Researcher: The target is an ArsR family transcriptional regulator from Hymenobacter: MPSSAPVPTPADLTGPLEARIARRGQPPPADEHTFTPQRTLQRLEAELARLLPERNSRGRHTQARMLYAFLTHEARTAPQLAALGGVGRVAGSWAHGGLVRAGLLHYQQQGRWRQYRLTRFGEDWLLAVARNETPPAAP

The starting nanobody, numbered sequentially along its chain, is: QVQLVESGGGLVRTGGSLRLSCAASGSTSGISSTKWYRQAPGLQREWIATIFRYNLTFYASSVEGRFTGSRENEETVYLYLNNLEPEDTAVYYCEVFDFLTLESYWGQGTQVTVSS

The two are predicted to dock like this:
């Protein structure tokens, strides 16, 4: 059997960033500083402040680090998110729980672990921030 | 720790094409992005592309329209170099940022030489 991922269903095609990137076309030319991890994380934090105004700056930093991972990975478990956020289990649960409540992430039980993934809104939101564009407002 | 190996460089004539690859190994679970840089003799290292999953890529203006990045999987990315010119002669490096170690990791580079 091939080791590649299964062919996405029509719902997966409307969800994965790949289809949305293809429809948006080429982004404008950029310089190195705009798309460094540090600047991308800064933009994520700034946009999270608008989406989750009650969260303090440390919490937003953790959430930004968690979200940034989804530019490379399709799904993460709660321990993986906590590690990526640089926090322990309890703080991690508060952080990714806030992302779920904001509609950026959802999860499905897969064996004994919840697998967290971007929602459709989360994909559009994250893609816009990563491209240095204005993200959509919360639905 | 992450180890990166670039490959695919070589000698090509003006107008030619090459495919570079960047293969990561080791503890890759924290890798967040892969970037390509190049360094021509006597010049500063120049960022040329950032590649995420789903082929979300960003390019420096110097290479936009000629170079295309793509991700094959979580460990391997490619950079397609098209319509090469002598000014593209450089050592090409890939770099990843790992959020678990809070460090960047670099490969040893692959030489691209474009002749007239």

Where does it sit?

Modeller: Its CDR2 lies against target Leu71, Leu127 and Arg131, CDR1 meets target Tyr68 and Thr72, and CDR3 reaches target Pro37, Leu41 and Leu84. All structures and binding outcomes here are computed, not measured.

Researcher: Binder Phe58, in CDR2, rests on target Pro27, Phe35 and Arg131. Does Phe58→Arg weaken or strengthen binding?

Modeller: It weakens predicted binding, so the parent sequence, our best so far, stays. No reliable pose emerges, perhaps because nothing compensates for the lost ring.

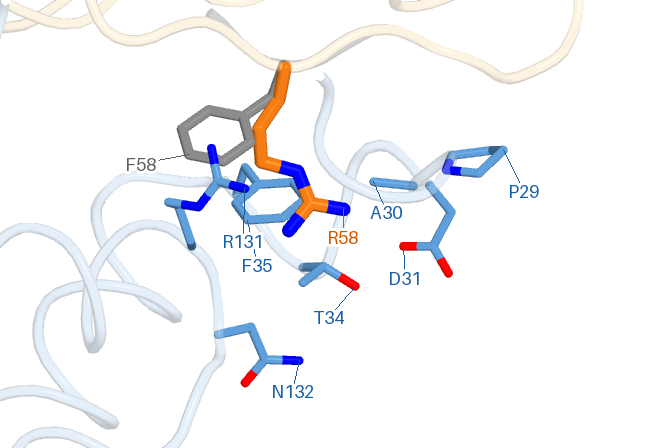
Phe58→Arg near target Phe35 and Arg131, with the old side chain gray, the new one orange and target residues blue. Only one of the repeated predictions is pictured each time, with dashes for its possible hydrogen bonds; the description keeps to bonds found in a majority of the models.

Researcher: Binder Phe52 touches target Tyr68 and Leu71. I'm tempted to drop Phe52→Leu. Would I miss a better binder?

Modeller: Yes, it is predicted to bind better and joins the parent sequence. Leucine retains only target Leu71, and the pose shifts, shedding some other contacts. A smaller residue may let CDR2 settle more comfortably.

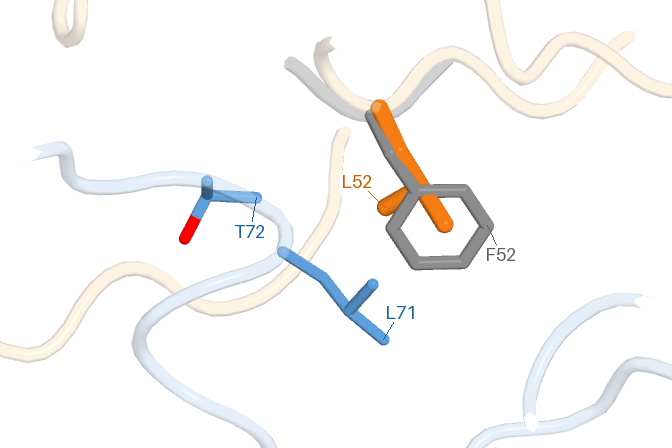
Phe52→Leu beside target Leu71 and Thr72.

Researcher: Binder Phe58 now touches target Phe35, while binder Phe99 meets target Leu41, Arg65, Tyr68 and Leu84. Would Phe58→Tyr with Phe99→Ser tighten or loosen the grip?

Modeller: Loosen it greatly, by prediction, leaving no dependable pose. Serine probably cannot cover that largely hydrophobic patch, though either swap could be responsible.

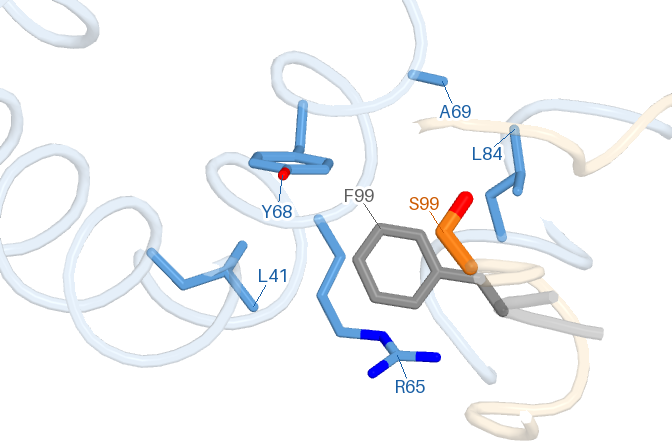
Phe99→Ser among target Leu41, Tyr68 and Leu84.

Researcher: Binder Ser33 grazes target Pro37, Tyr68 and Thr72, and binder Leu56 lies against target Leu127 and Arg131. How should Ser33→Asp with Leu56→Tyr rank against the parent sequence?

Modeller: Far below it in predicted binding, with no clear placement. A poorly solvated charge or an oversized ring might explain it.

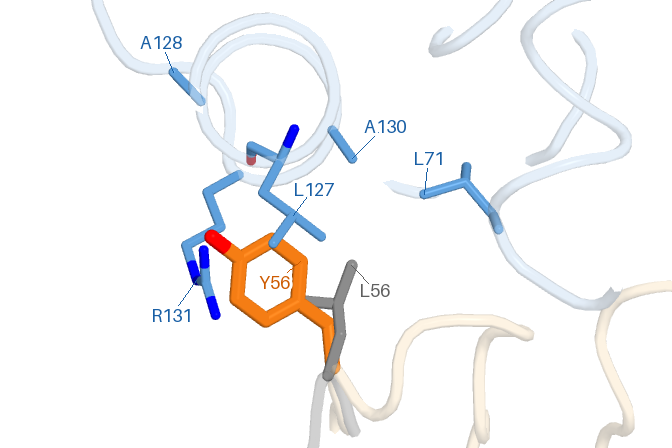
Leu56→Tyr near target Leu127 and Arg131.

Researcher: Binder Gly30 just brushes target Leu84, as binder Leu102 does target Arg65. Would binding be better or worse after Gly30→Ile with Leu102→Phe?

Modeller: Worse, the prediction says, and the pose is uncertain. Both add bulk at the rim, but such faint contacts explain little.

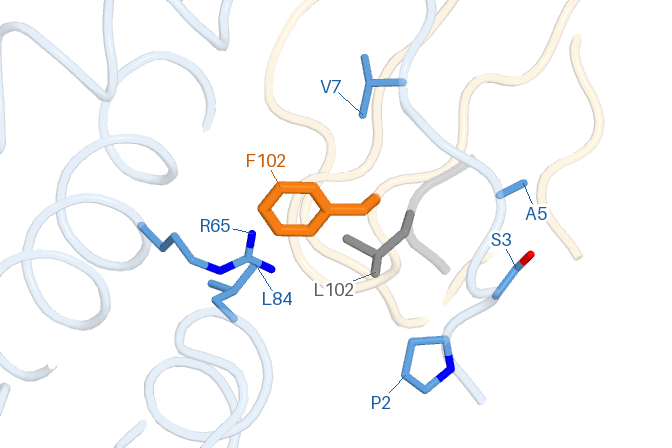
Leu102→Phe near target Arg65 and Leu84.

Researcher: Does Leu102→Met alone, at that light contact with target Arg65, weaken or strengthen binding?

Modeller: Neither; predicted binding is about steady, and the parent sequence stays. Methionine also only skims target Arg65. The pose shifts and the binder's Ser29 backbone hydrogen-bonds to target His73, without evident benefit.

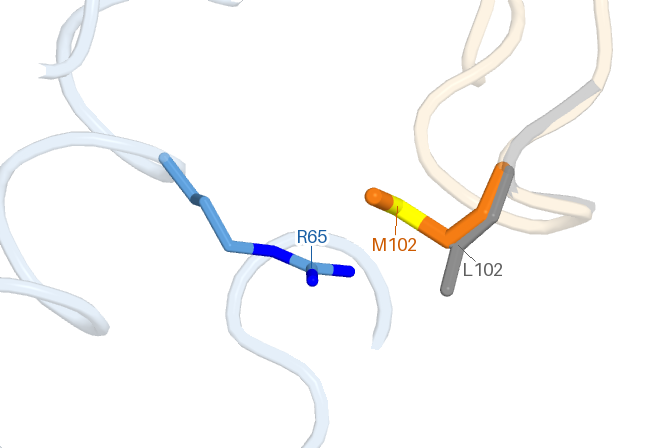
Leu102→Met beside target Arg65.

Researcher: Binder Phe99, in CDR3, covers target Leu41, Tyr68 and Leu84, its backbone bonding to target Arg65. Would dropping Phe99→Leu mean missing a better binder?

Modeller: Yes, keep it; modelled binding improves, so it carries forward. Leucine nestles against target Tyr68, Ala69 and Leu84. In the shifted pose, binder Arg53 gains a salt bridge to target Glu74, and binder Trp47 and Tyr54 reach target Ala30 and Glu18. A compact hydrophobic side chain seems to fit these helices better.

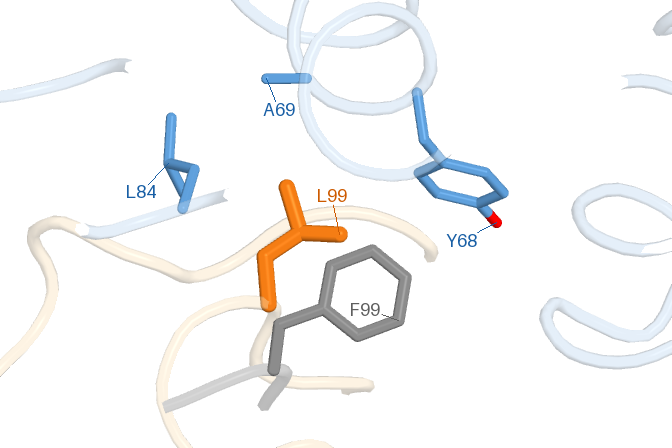
Phe99→Leu among target Tyr68, Ala69 and Leu84.

Researcher: Binder Ser32 leans on target Tyr68, and binder Leu102 now on target Arg65. Would Ser32→Leu with Leu102→Asp tighten or loosen the grip?

Modeller: Loosen it, as modelled, despite a salt bridge from aspartate to target Arg65. Binder Leu32 touches target Tyr68 while binder Leu99 loses it, which suggests crowding, though neither swap is isolated.

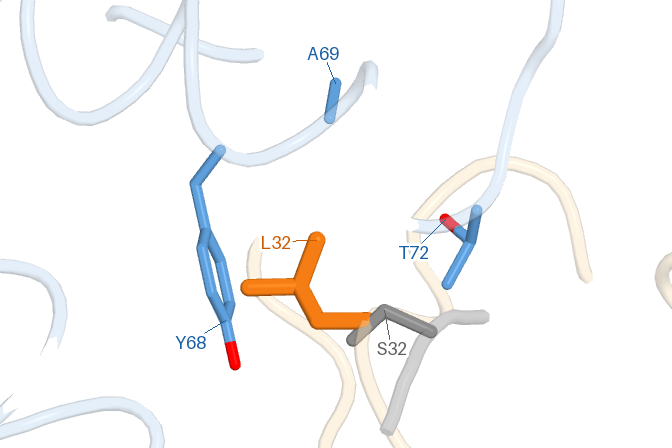
Ser32→Leu near target Tyr68, Ala69 and Thr72.

Researcher: Binder Phe58 again spans target Pro27, Phe35 and Arg131. Where should Phe58→Leu rank?

Modeller: Below the parent sequence in predicted binding. Leucine reaches only target Phe35, and neighbouring binder Tyr59 loses its backbone hydrogen bond to target Ala30. This pose appears to benefit from the ring's breadth.

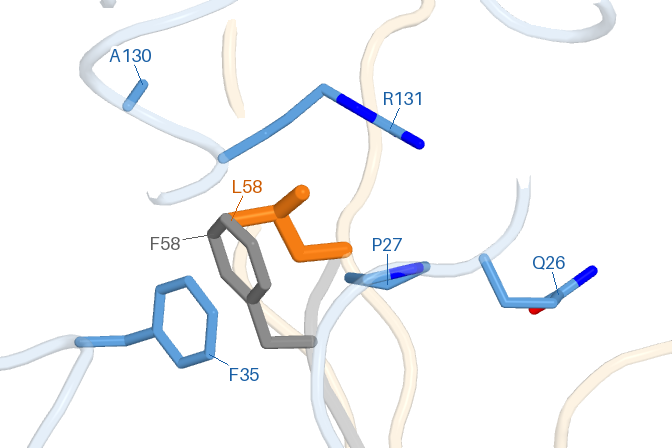
Phe58→Leu near target Pro27, Phe35 and Arg131.

Researcher: Binder Ser32 and Leu102 still touch target Tyr68 and Arg65, respectively. Is binding better or worse after Ser32→Gly with Leu102→Met?

Modeller: Better, by prediction, and both enter the parent sequence. Glycine's backbone hydrogen-bonds to target Thr72, and methionine rests on target Arg65. Binder Arg53 trades target Glu18 and Ile21 for contacts with target Leu71, Thr72 and Glu74. Methionine alone was neutral on an earlier parent, so glycine is the likelier contributor, perhaps allowing a closer approach.

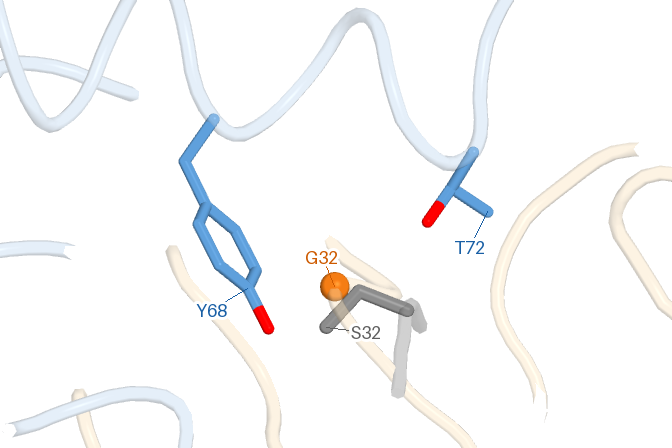
Ser32→Gly beside target Tyr68 and Thr72.

Researcher: Binder Tyr54 contacts target Leu17, Glu18 and Ile21, and binder Phe58 retains its patch. Does Tyr54→Met with Phe58→Val weaken or strengthen binding?

Modeller: It weakens computed binding. The pose shifts, with methionine keeping only target Glu18 and valine only target Phe35. Removing both rings probably thins the packing.

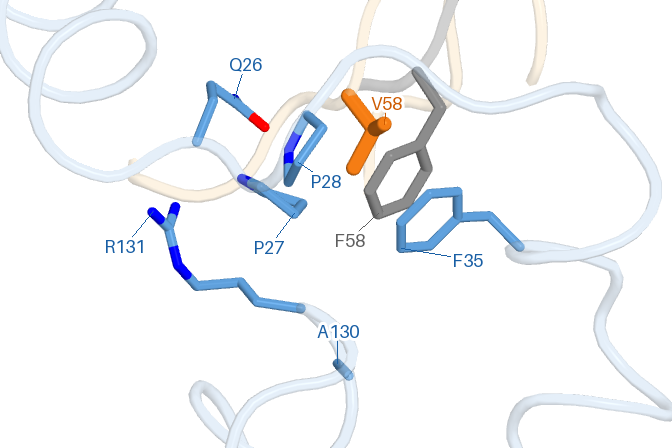
Phe58→Val near target Pro27, Phe35 and Arg131.

Researcher: Binder Asn55 hardly reaches target Ile21. I'm tempted to skip Asn55→Tyr with Phe58→Val, which takes the same ring off target Pro27, Phe35 and Arg131. Would I miss an improvement?

Modeller: No, drop it; predicted binding declines. Tyrosine gains target Pro8, Thr9, Pro10, Leu13 and Gln26, while valine misses target Arg131. Contacts near the target's possibly mobile N-terminus may be worth little.

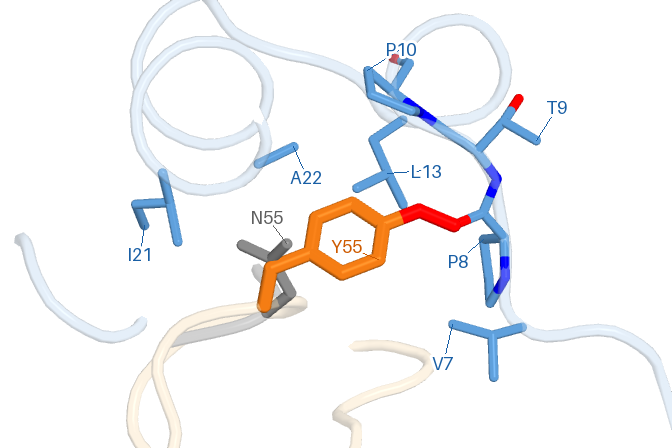
Asn55→Tyr near target Pro8, Thr9, Pro10 and Leu13.

Researcher: Binder Leu100 sits on target Ala83 and Leu84, and binder Asn55 still grazes target Ile21. Would Asn55→Ser with Leu100→Arg tighten or loosen the grip?

Modeller: Neither, likely; the prediction is similar and the parent sequence stands. Serine makes only glancing contacts. Arginine keeps target Leu84, and its backbone bonds to target Arg65, so its aliphatic stem may substitute for leucine.

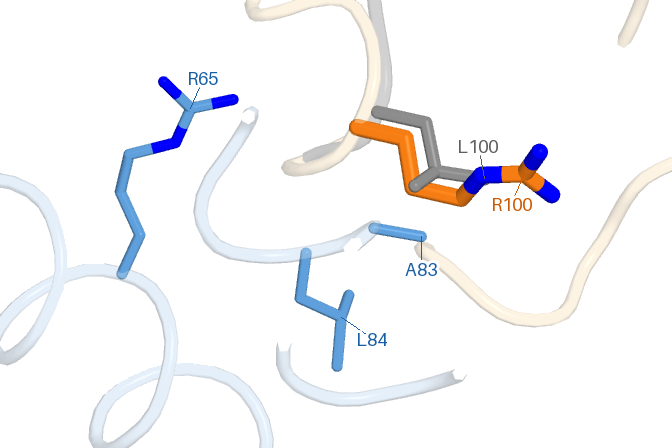
Leu100→Arg near target Arg65, Ala83 and Leu84.

Researcher: With binder Asn55 skimming target Ile21 and binder Phe58 on target Pro27, Phe35 and Arg131, how should Asn55→Asp with Phe58→Arg rank?

Modeller: Above the parent sequence in predicted binding, so both are kept. Aspartate forms a salt bridge with target Arg131, which the new arginine merely brushes. The pose shifts: binder Tyr54 hydrogen-bonds to target Glu123 and binder Leu56 meets target Ala130, while links to target Glu32 disappear. Phe58→Arg alone hurt in the first round, so the salt bridge plausibly makes the ring dispensable, although the parent has changed too.

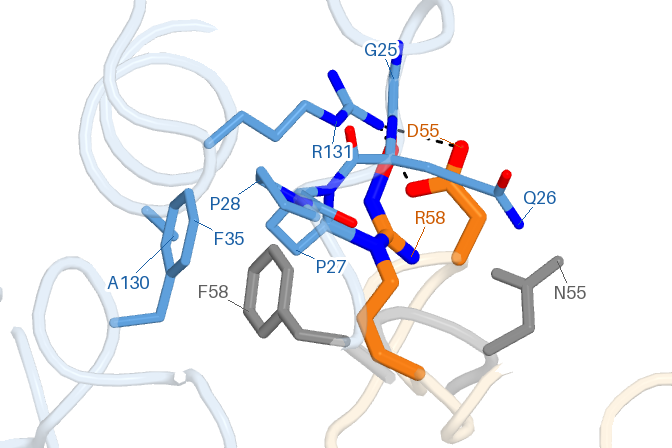
Asn55→Asp and Phe58→Arg near target Pro27, Phe35 and Arg131.

Researcher: Binder Phe97 rests on target Pro37, and binder Met102 on target Leu41 and Arg65. Would it bind better or worse after Phe97→Val with Met102→Gln?

Modeller: Far worse, as computed. Valine has no consistent contact and glutamine only grazes target Pro37. The pose moves, losing the binder's backbone bonds from Gly32 to target Thr72 and from Leu99 to target Arg65. The original hydrophobic pair probably braces CDR3.

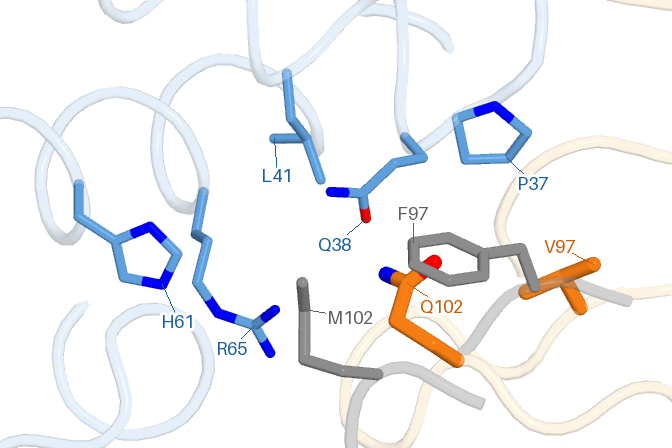
Phe97→Val and Met102→Gln near target Pro37, Leu41 and Arg65.

Researcher: Binder Ile31 bonds through its backbone to target His73. Does Ile31→Phe weaken or strengthen binding?

Modeller: It is expected to weaken it. The backbone now bonds to both target Thr72 and His73, but the pose shifts and binder Arg71 leaves target Thr72. These contacts don't clearly explain the decline.

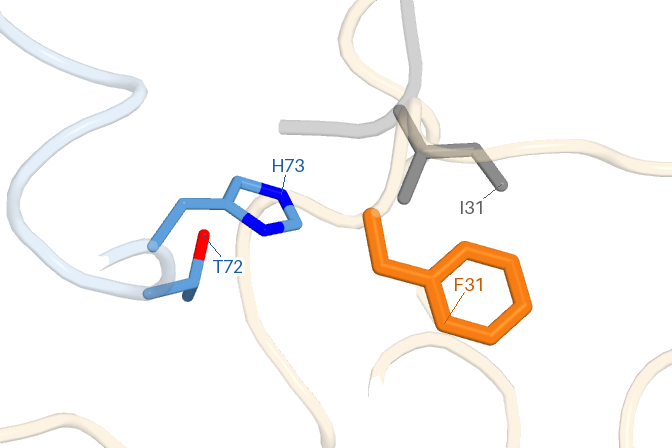
Ile31→Phe beside target Thr72 and His73.

Researcher: Binder Gly30 brushes target His73 and Leu84. Binder Arg53 lies along target Leu71 to Glu74, bonding to the backbone of target Phe70, Leu71 and His73. Would dropping Gly30→Gln with Arg53→Ser cost me a better binder?

Modeller: No, predicted binding falls. Glutamine hydrogen-bonds to target Arg76 in a shifted pose, but serine merely touches target Leu71. Losing arginine's hydrogen bonds is the likelier cause, though the swaps come together.

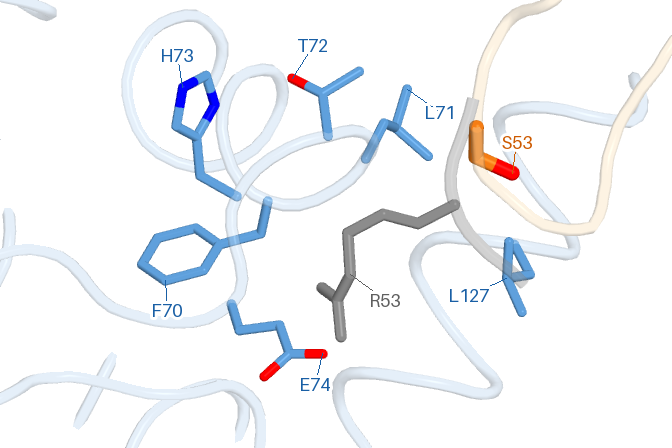
Arg53→Ser near target Phe70, Leu71, His73 and Glu74.

Researcher: Binder Thr28 scarcely meets target His73, and binder Leu52 presses on target Leu71. Would Thr28→Ile with Leu52→Tyr tighten or loosen the grip?

Modeller: Loosen it sharply, by prediction, with no trustworthy pose. Tyrosine may be too bulky, consistent with leucine outdoing phenylalanine here, but isoleucine could contribute.

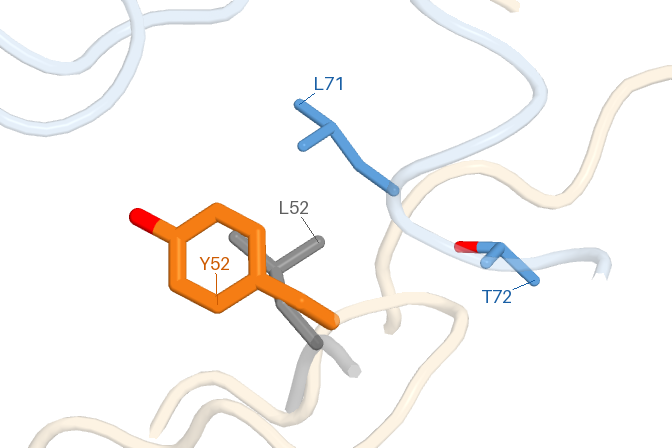
Leu52→Tyr beside target Leu71 and Thr72.

Researcher: Which design comes out best overall?

Modeller: The one carrying Ser32→Gly, Phe52→Leu, Asn55→Asp, Phe58→Arg, Phe99→Leu and Leu102→Met. It has a confidently modelled interface and is predicted to bind far better than the start: QVQLVESGGGLVRTGGSLRLSCAASGSTSGIGSTKWYRQAPGLQREWIATILRYDLTRYASSVEGRFTGSRENEETVYLYLNNLEPEDTAVYYCEVFDLLTMESYWGQGTQVTVSS

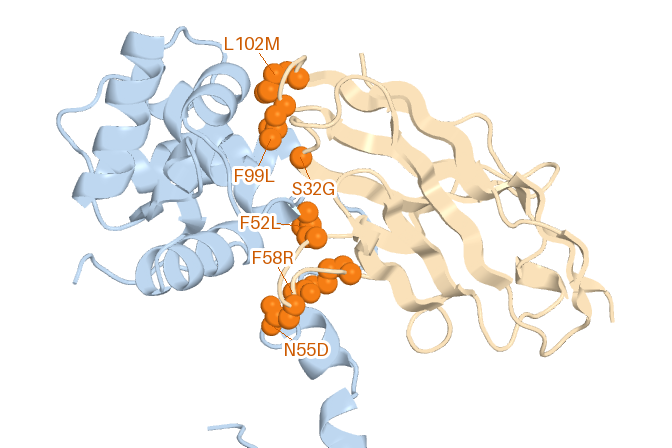
The final complex, with the target pale blue, the binder pale orange and side chains that differ from the start as orange spheres.

Researcher: What does this target want from a binder?

Modeller: The predictions favor hydrogen bonds along target Phe70 to His73, supplied by binder Arg53 and the CDR1 backbone, with glycine at binder position 32. They prefer leucine to phenylalanine at binder position 52, against target Leu71, and at 99, against target Tyr68, Ala69 and Leu84. They also favor hydrophobic cover of target Pro37 and Leu41 by binder Phe97 and Met102.

Along the helix bearing target Glu123, Leu127 and Arg131, the favored binder residues are Tyr54, Leu56 and an acidic Asp55, accompanied by Arg58. Outside that pairing, every variant replacing binder Phe58 is predicted to bind worse.

The predictions discourage a ring at binder position 31. Less certainly, since the evidence comes from paired swaps, they discourage bulk at binder positions 30, 32 and 56, charge at 33, and small side chains at 53, 97 and 99. Extra contacts alone do not ensure better predicted binding.